Nanobody mutations at the strand edge and helical flank of a RelE/StbE toxin

An exposed β-strand poses a particular chemical problem. Its backbone offers hydrogen bonds that water satisfies just as readily, so a binder must align its own backbone with the strand while also fitting the side chains around it. Here the strand lies at the N-terminus of a type II toxin-antitoxin mRNA interferase of the RelE/StbE family from Candidatus Nomurabacteria, next to a helical surface that mixes hydrophobic and charged residues. The binder is a 125-residue nanobody (VHH). All structures and effects described here are a structural model's predictions, plausible but untested by experiment.

Target sequence, which may be one domain of the protein: MKIIPGKKFEKKVAKLPLVVQKALSSKLIIFVSNPFAVVLNNHQLHREKKQYRSINITADYRILYEQYDEDTVRLIDIDTHSNLY

Starting nanobody sequence: QVQLVESGGGSVQAGGSLRLSCAASGQTSSIKVMGWFRQAPGKEREGVAALLLSGGVEYYADSVKGRFTVSLDNAKNTVYLQMNSLKPEDTALYYCAAPNERPILLPLMRDADYWGQGTQVTVSA

Modelled complex:
């Protein structure tokens, strides 16, 4: 799997609490092995955001990502559920 | 405790290719991620590409996607950066780097704990 972190995603990760950064690392390891693992709650978004998928990082934090091709994902955004949806 | 040594830099014309190598030695068992950064004169150092040493995950900056490929020879503790379709804007000093601590899986982010001395890549028009 190839991961392309977007500039927006990278800037936001740099400002996250360390505990969220650690959770991000743990969930990305799971994501690479099994993108649809139950713990990730991987699902497509609706309406104007239907090109994106969401995965859970913590109880509150989510990643938005885009499946660019069969083996490549773009990481678009990371934020709390309320700020992303 | 960890030494990183880059090689493979040089001068090439636009459209050409180069392959950089980074050999890791010392107490390498704690290193989980290795990556490449670059710094052009007058610019901030930026992440280029990285990989998880256990395999399966590669990270690329958007500016090099589809042109650069990172890979690992685990038997030699060596990471490679294959650079194809080089452009003048790829001209920079390229550094190999590794963070000492987890949980960082996004090595395109800032400061790693171990750095090589750098190898110059120059791409002429």
């Amino acid at each position: 799997m190839k991961i392309i972190p977007g500039k927006k995603f990278e800037k936001k990760v740099a400002k996250l609490p360390l505990v969220v950064q650690k959770a991000l690392s743990s969930k990305l390891i799971i994501f690479v092995s099994n993108p649809f693992a139950v713990v990730l709650n991987n699902h497509q978004l609706h309406r104007e955001k239907k090109q994106y998928r969401s995965i859970n990082i913590t109880a509150d934090y989510r990643i938005l990502y885009e499946q660019y091709d069969e083996d490549t994902v773009r990481l678009i955004d990371i934020d709390t559920h309320s700020n992303l949806y | 405790q960890v030494q990183l040594v880059e090689s493979g830099g040089g001068s090439v014309q636009a459209g050409g290719s180069l392959r950089l190598s980074c050999a890791a030695s010392g107490q390498t068992s704690s290193i989980k991620v290795m990556g490449w950064f670059r710094q052009a004169p007058g610019k901030e150092r930026e992440g280029v590409a990285a990989l998880l040493l256990s395999g399966g995950v590669e990270y690329y900056a958007d500016s090099v996607k589809g042109r650069f490929t990172v890979s690992l020879d685990n038997a030699k503790n060596t990471v490679y950066l294959q650079m194809n379709s080089l452009k003048p804007e790829d001209t920079a000093l390229y550094y190999c780097a590794a963070p000492n601590e987890r949980p960082i899986l996004l090595p395109l982010m800032r400061d790693a704990d171990y750095w090589g001395q750098g190898t110059q890549v120059t791409v002429s028009a």

Residues are numbered sequentially along each chain, without an antibody numbering scheme. In the starting model, the nanobody's CDR2 and adjoining framework run along the target strand. Binder Gly56, Glu58 and Tyr60 make backbone hydrogen bonds to target Met1, Ile3 or both, and binder Val57 and Tyr59 rest against target Ile3. In the framework, Asp62 forms a salt bridge with target Arg74, and Lys65 hydrogen-bonds to target Tyr68. From CDR3, Leu105, Leu108 and Met109 meet target Leu28, Pro5 and Ala14, respectively. Every mutation is in the nanobody, and each variant is built on and compared with the baseline, the best design up to that point.

1. The CDR2 pair p.Gly56Leu and p.Glu58Tyr is predicted to destabilize the complex strongly. In the baseline, both positions hydrogen-bond through their backbones to target Met1, and Glu58 also bonds to target Ile3. The variant has no reliable placement on the target. Leucine cannot adopt all the backbone conformations open to glycine, and tyrosine replaces a flexible acid with a bulky ring, so either could disturb the strand pairing. The starting design remains the baseline.

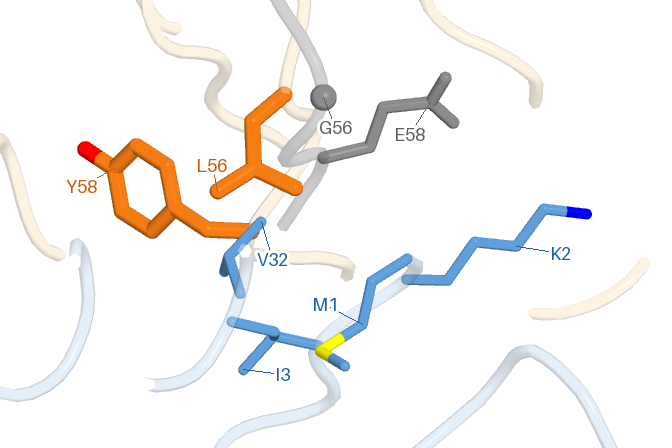
Mutations p.Gly56Leu and p.Glu58Tyr are overlaid on the baseline pose near target Met1, Lys2, Ile3 and Val32, with old side chains in gray, new ones in orange and target residues in blue. Each close-up shows one of several predicted models, with close polar atoms joined by dashes; some don't hold up in repeat predictions, and the text doesn't count them.

2. Together, p.Val57Ala in CDR2 and p.Leu105Ile in CDR3 are predicted to stabilize the complex. Val57 lies against target Ile3 and Val32, whereas the smaller alanine keeps only Val32. Position 105 gives up its packing on target Leu28 and just grazes Leu24 and Ser25, and the backbone bond from binder Gly56 to target Met1 disappears. These mostly reduced contacts do not explain the gain, and neither mutation can be credited separately. Both enter the baseline.

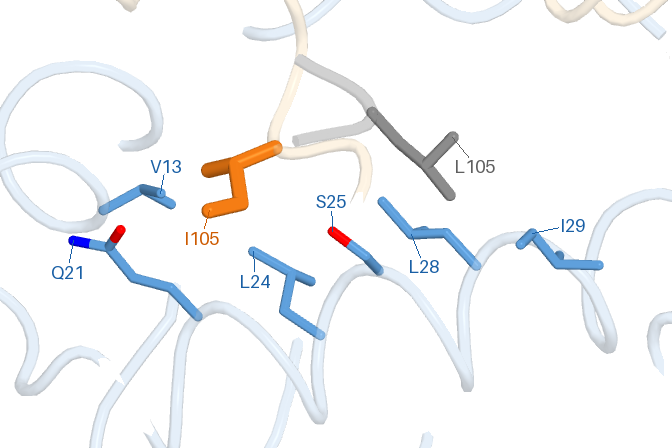
Mutation p.Leu105Ile is shown among target residues including Leu24, Ser25 and Leu28.

3. With p.Pro103Ala in CDR3, the predicted stability of the complex is essentially unchanged. The proline only brushes target Gln21 and Ser25, and the alanine makes no lasting contact. Neighboring binder Arg102 gains a hydrogen bond to target Gln21, without a net benefit. The proline ring therefore seems dispensable, both as a contact and as a restraint on the loop. The mutation is not carried forward.

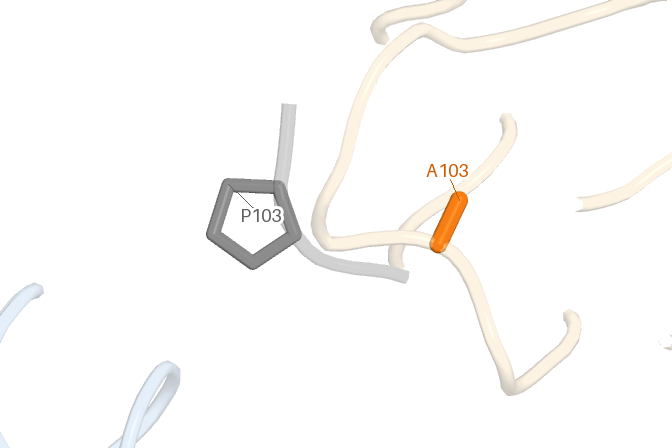
The site of p.Pro103Ala is shown with the earlier binder overlaid on the variant's pose and no target residue near enough to draw.

4. Combining p.Pro103Thr and p.Leu108Phe, both in CDR3, is predicted to destabilize the complex severely. In the current baseline, Pro103 sits at the fringe of target Gln21 and Ser25, and Leu108 no longer touches the target consistently. No dependable pose emerges for the variant. A β-branched threonine or a rigid phenyl ring might reshape the loop, but the modest original contacts cannot say which is responsible. Both mutations are dropped.

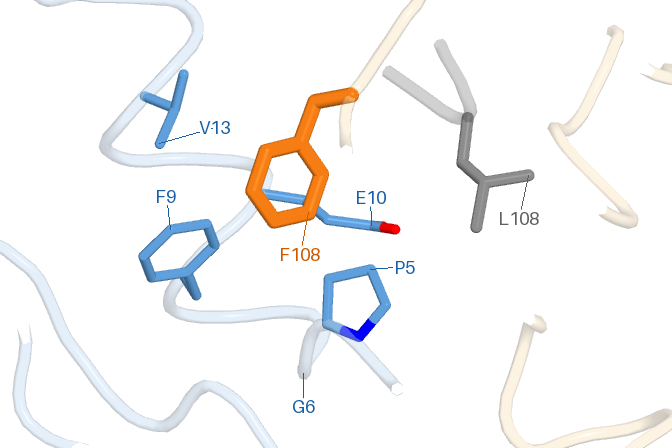
Mutation p.Leu108Phe is overlaid on the baseline pose near target Pro5, Phe9, Glu10 and Val13.

5. On its own, the CDR3 mutation p.Leu108His is predicted to be strongly destabilizing. Although Leu108 has no persistent target contact to lose, the model cannot settle on a bound arrangement with histidine there. One inference is that the aliphatic leucine supports the shape of CDR3 in a way that a flat ring cannot, which would also fit the phenylalanine in variant 4. The baseline keeps Leu108.

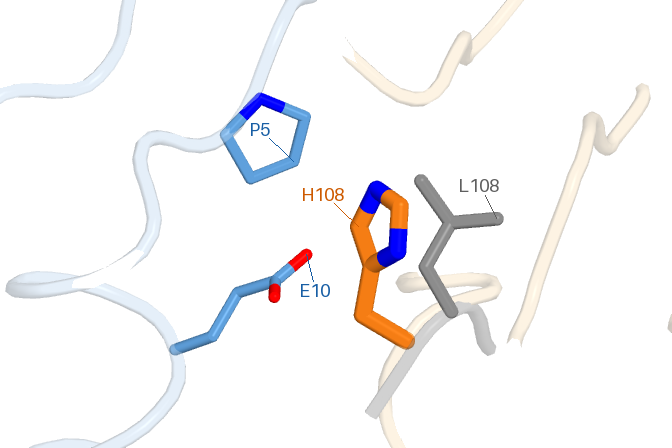
Mutation p.Leu108His is shown with target Pro5 and Glu10.

6. In CDR2, p.Tyr59Phe is predicted to stabilize the complex. The mutation removes only the phenolic hydroxyl, and the ring lies against target Ile3 both before and after. Elsewhere, binder Lys65 stops packing against target Tyr68. No new contact accounts for the gain, but a plain phenyl ring may suit this hydrophobic spot because it has no polar group to strip of water. Phe59 joins the baseline.

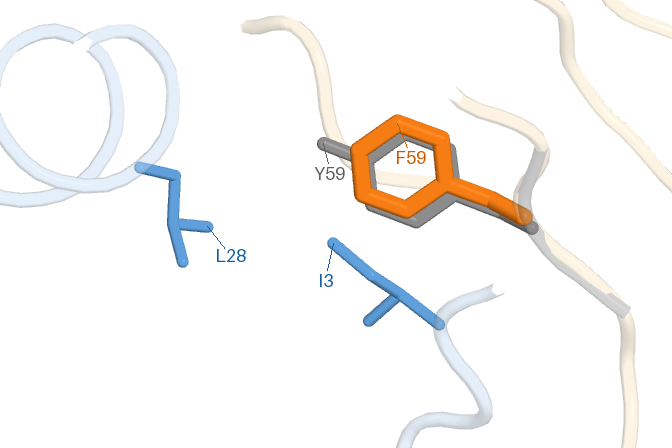
Mutation p.Tyr59Phe is shown beside target Ile3 and Leu28.

7. Pairing p.Phe59Trp in CDR2 with p.Arg102Asp in CDR3 is predicted to destabilize the complex. Tryptophan still covers target Ile3. Arg102 lies close to the like-charged target Lys22, and the aspartate removes that repulsion but only skims target Ser25. Along the strand, binder Gly56 regains its backbone bond to target Met1, while binder Glu58 loses its packing on target Lys2. The larger indole may nudge the strand pairing, though the charge reversal could also contribute. Neither mutation is kept.

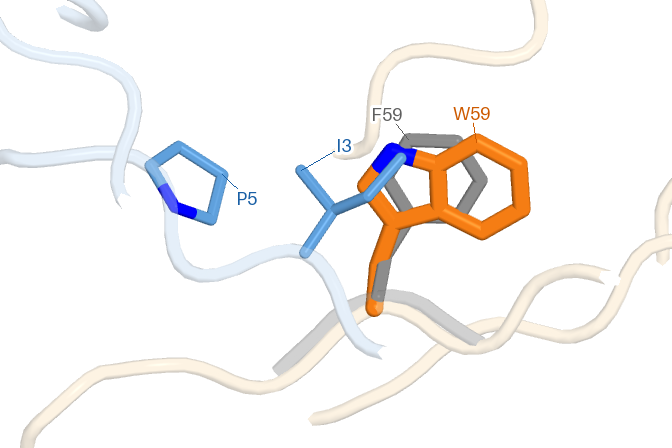
Mutation p.Phe59Trp is shown beside target Ile3 and Pro5.

8. The adjacent CDR2 mutations p.Glu58Asp and p.Phe59Ser are predicted to cause a large destabilization. In the baseline, Glu58 pairs its backbone with target Met1 and Ile3 and lies along Lys2, while Phe59 covers Ile3. The variant yields no trustworthy pose. Shortening the acid and exchanging the ring for a small polar group plausibly removes side-chain support from both faces of the paired strands. The baseline stands.

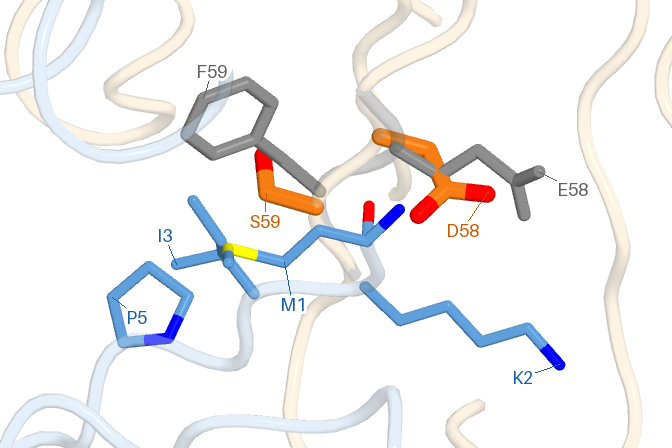
Mutations p.Glu58Asp and p.Phe59Ser are overlaid on the baseline pose near target Met1, Lys2, Ile3 and Pro5.

9. For p.Pro103Arg in CDR3, the prediction is a more stable complex. Arginine, like the proline before it, makes only glancing contact with target Ser25, so the contacts leave the improvement unexplained. A long, charged side chain is generally comfortable at the watery rim of an interface. Simply freeing the backbone from proline is unlikely to be the whole reason, since alanine brings no gain in variant 3. Arg103 becomes part of the baseline.

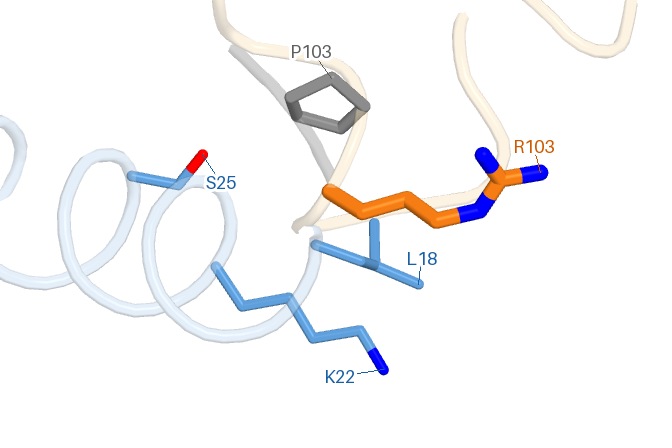
Mutation p.Pro103Arg is shown with target Leu18, Lys22 and Ser25.

10. Introducing p.Glu58Leu in CDR2 with p.Pro107Ile in CDR3 is predicted to destabilize the complex greatly. Baseline Glu58 bonds to the target strand and rests on Lys2, and Pro107 sits against target Glu10. The variant cannot be placed with confidence. Leucine removes a negative charge beside a target lysine, and isoleucine releases a proline's hold on the loop backbone. Either could be costly, and both are discarded.

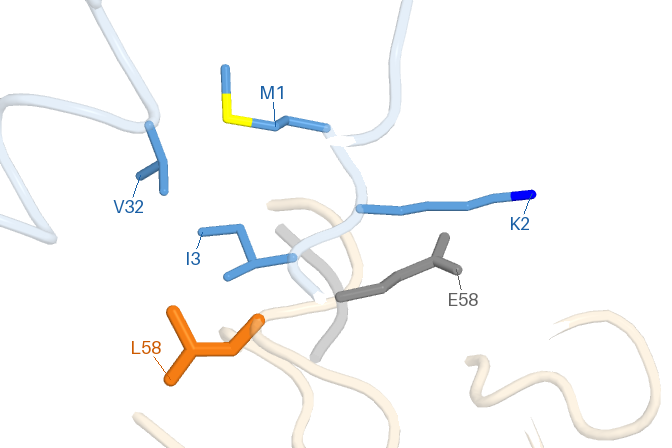
Mutation p.Glu58Leu is overlaid on the baseline pose near target Met1, Lys2, Ile3 and Val32.

11. The single CDR2 mutation p.Phe59Val is predicted to destabilize the complex sharply. Phenylalanine packs against target Ile3, whereas valine contacts target Pro5 instead. Valine is hydrophobic and generally favors β-strands, so those properties alone appear insufficient here. The position probably needs the reach and broad face of an aromatic ring. Phe59 stays.

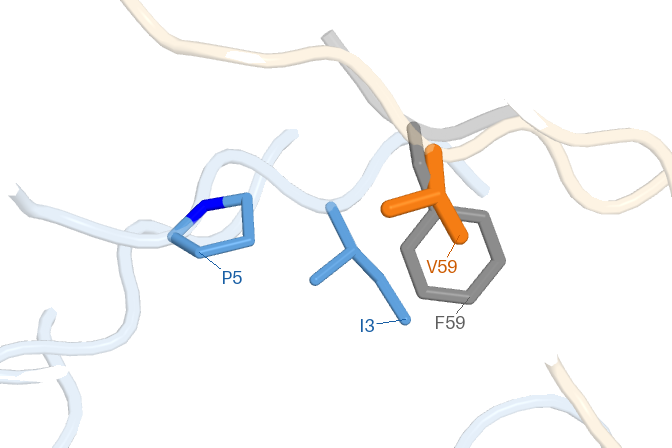
Mutation p.Phe59Val is shown beside target Ile3 and Pro5.

12. The CDR3 mutation p.Arg102Lys leaves predicted stability about where it is. Arginine has only a marginal contact with target Ser25, and lysine has none that persists. The exchange preserves the positive charge and most of the length, and the guanidinium group seems to add little at this peripheral position. The baseline retains Arg102.

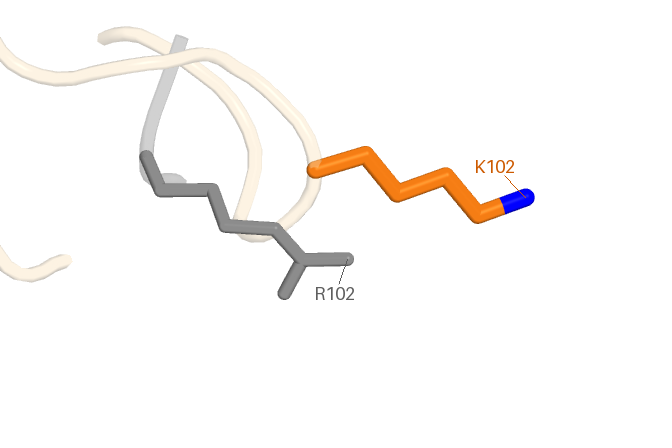
The site of p.Arg102Lys is shown with the earlier binder overlaid on the variant's pose and no target residue within drawing range.

13. When p.Phe59Val in CDR2 is joined by p.Leu106Phe in CDR3, the complex is predicted to be heavily destabilized. Position 59 again trades target Ile3 for Pro5. Leu106 only grazes target Leu24, while the phenylalanine settles against target Leu28 and Ile29, and the nanobody shifts on the target. This new hydrophobic packing does not rescue the design. Because Val59 alone is already very damaging, the effect of Phe106 itself remains unclear. Neither is adopted.

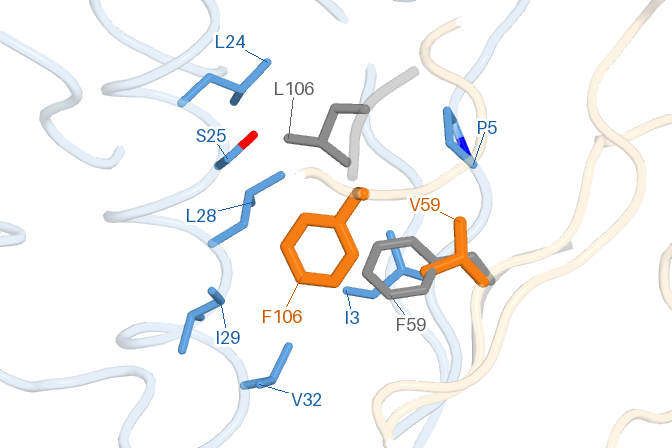
Mutations p.Leu106Phe and p.Phe59Val are shown with target residues including Ile3, Pro5, Leu24, Leu28 and Ile29.

14. A variant carrying p.Phe59Val in CDR2 and p.Arg102Lys in CDR3 is predicted to destabilize the complex. This time valine touches both target Ile3 and Pro5, while position 102 loses its faint contact with target Ser25. Given variants 11 and 12, the valine is the likely cause, even with an Ile3 contact preserved. The penalty is milder than for valine alone, but it is unclear how the lysine would soften it. The baseline is unchanged.

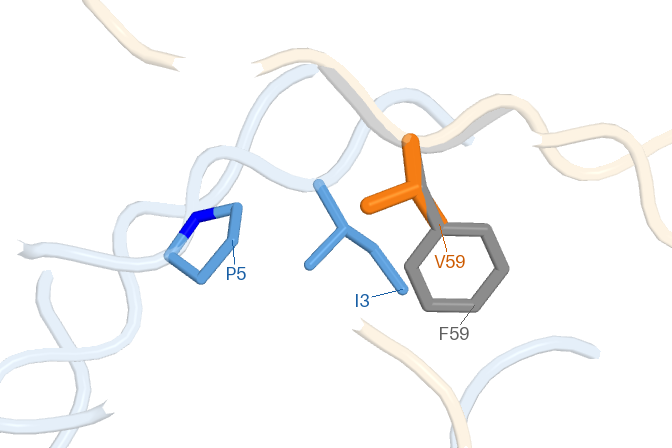
Mutation p.Phe59Val, in the variant that also carries p.Arg102Lys, is shown with target Ile3 and Pro5.

15. Taken alone, p.Glu58Asp in CDR2 is predicted to destabilize the complex substantially. Aspartate keeps the charge and the backbone hydrogen bonds to target Met1 and Ile3, and binder Gly56 even recovers its bond to Met1. What disappears is the packing against target Lys2. Glutamate's extra methylene probably lets it lie alongside the lysine, and aspartate is also a poorer strand former. Intact backbone bonds are evidently not enough in the model, and Glu58 is retained.

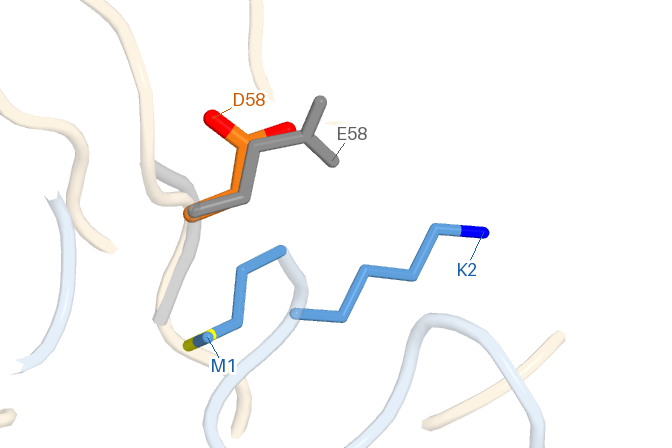
Mutation p.Glu58Asp is shown beside target Met1 and Lys2.

16. The CDR3 pair p.Arg102Lys and p.Arg103Ala is predicted to have little effect on stability. Both arginines merely brush target Ser25, and neither replacement holds a contact. This suggests a tolerant stretch of the loop, and it cautions against reading the gain in variant 9 as a specific need for arginine. Both arginines remain in the baseline.

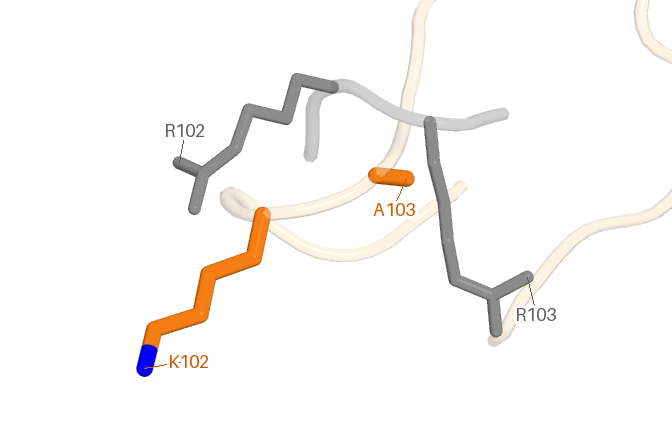
The sites of p.Arg103Ala and p.Arg102Lys are shown with the earlier binder overlaid on the variant's pose and no target residue close enough to include.

17. With p.Phe59Val in CDR2 and p.Arg103Ala in CDR3, the model predicts a strongly destabilized complex. Valine contacts target Ile3 and Pro5 in place of the ring's packing on Ile3, and alanine gives up a light touch on target Ser25. Ala103 is tolerated in variants 3 and 16, whereas every variant with Val59 fares worse than its baseline, so the missing ring is the likelier cause. Neither mutation is carried forward.

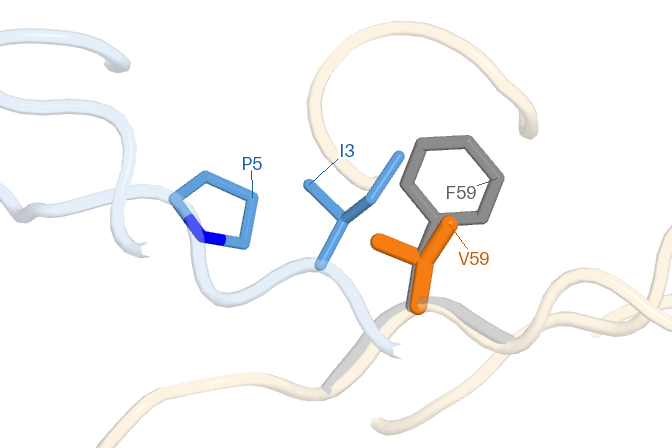
Mutation p.Phe59Val, in the variant that also carries p.Arg103Ala, is shown with target Ile3 and Pro5.

18. In CDR3, p.Pro107Lys is predicted to destabilize the complex. Proline rests against target Glu10, and a lysine might seem a natural salt-bridge partner for that acid, yet it forms no stable contact with the target. The compact ring probably provides a close fit and a fixed backbone that a flexible side chain cannot reproduce. Pro107 stays.

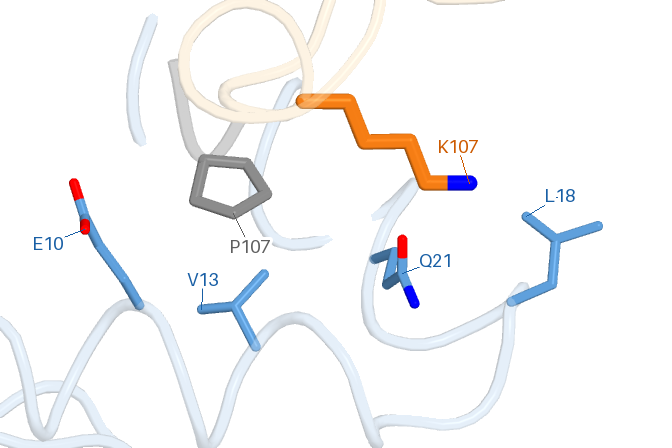
Mutation p.Pro107Lys is shown with target Glu10, Val13, Leu18 and Gln21.

The best design overall is variant 9, which carries p.Val57Ala, p.Tyr59Phe, p.Pro103Arg and p.Leu105Ile. It is predicted to form a far more stable complex than the starting nanobody, although confidence in the modelled interface is only moderate.

Final nanobody sequence: QVQLVESGGGSVQAGGSLRLSCAASGQTSSIKVMGWFRQAPGKEREGVAALLLSGGAEFYADSVKGRFTVSLDNAKNTVYLQMNSLKPEDTALYYCAAPNERRIILPLMRDADYWGQGTQVTVSA

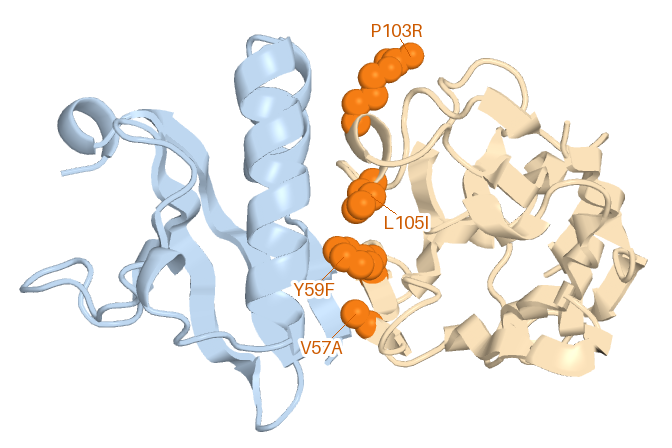
The whole final complex is shown with the target in pale blue, the nanobody in pale orange and the side chains that differ from the start as orange spheres.

For this target, the predictions favor a binder that pairs with the N-terminal strand and supports that pairing with well-fitted side chains. Binder Glu58 and Tyr60 supply the backbone hydrogen bonds, to target Met1 and Ile3 and to Ile3 alone, respectively. Position 58 does best as glutamate, long enough to lie along target Lys2, and position 59 as phenylalanine, presenting a nonpolar ring to target Ile3. A small alanine at 57 suffices against target Val32, with its benefit seen only alongside Ile105. In the framework, Tyr60 packs on target Lys2 and Ile4, Asp62 and Lys65 also rest on Ile4, Asp62 pairs with target Arg74, and Lys65 hydrogen-bonds to target Tyr68 despite lying near the like-charged Arg74. These framework positions are never varied, so their roles rest on the modelled contacts alone.

In CDR3, the predictions favor proline at 107 against target Glu10 and leucine at 108, perhaps for loop shape, while 102 tolerates lysine and 103 tolerates alanine. They argue against shortening Glu58, replacing the ring at 59 with valine, or putting lysine at 107 or histidine at 108. They also discourage adding contacts for their own sake, since neither a restored backbone bond from binder Gly56 nor fresh packing on the target helix makes up for poorer side chains at 58 or 59.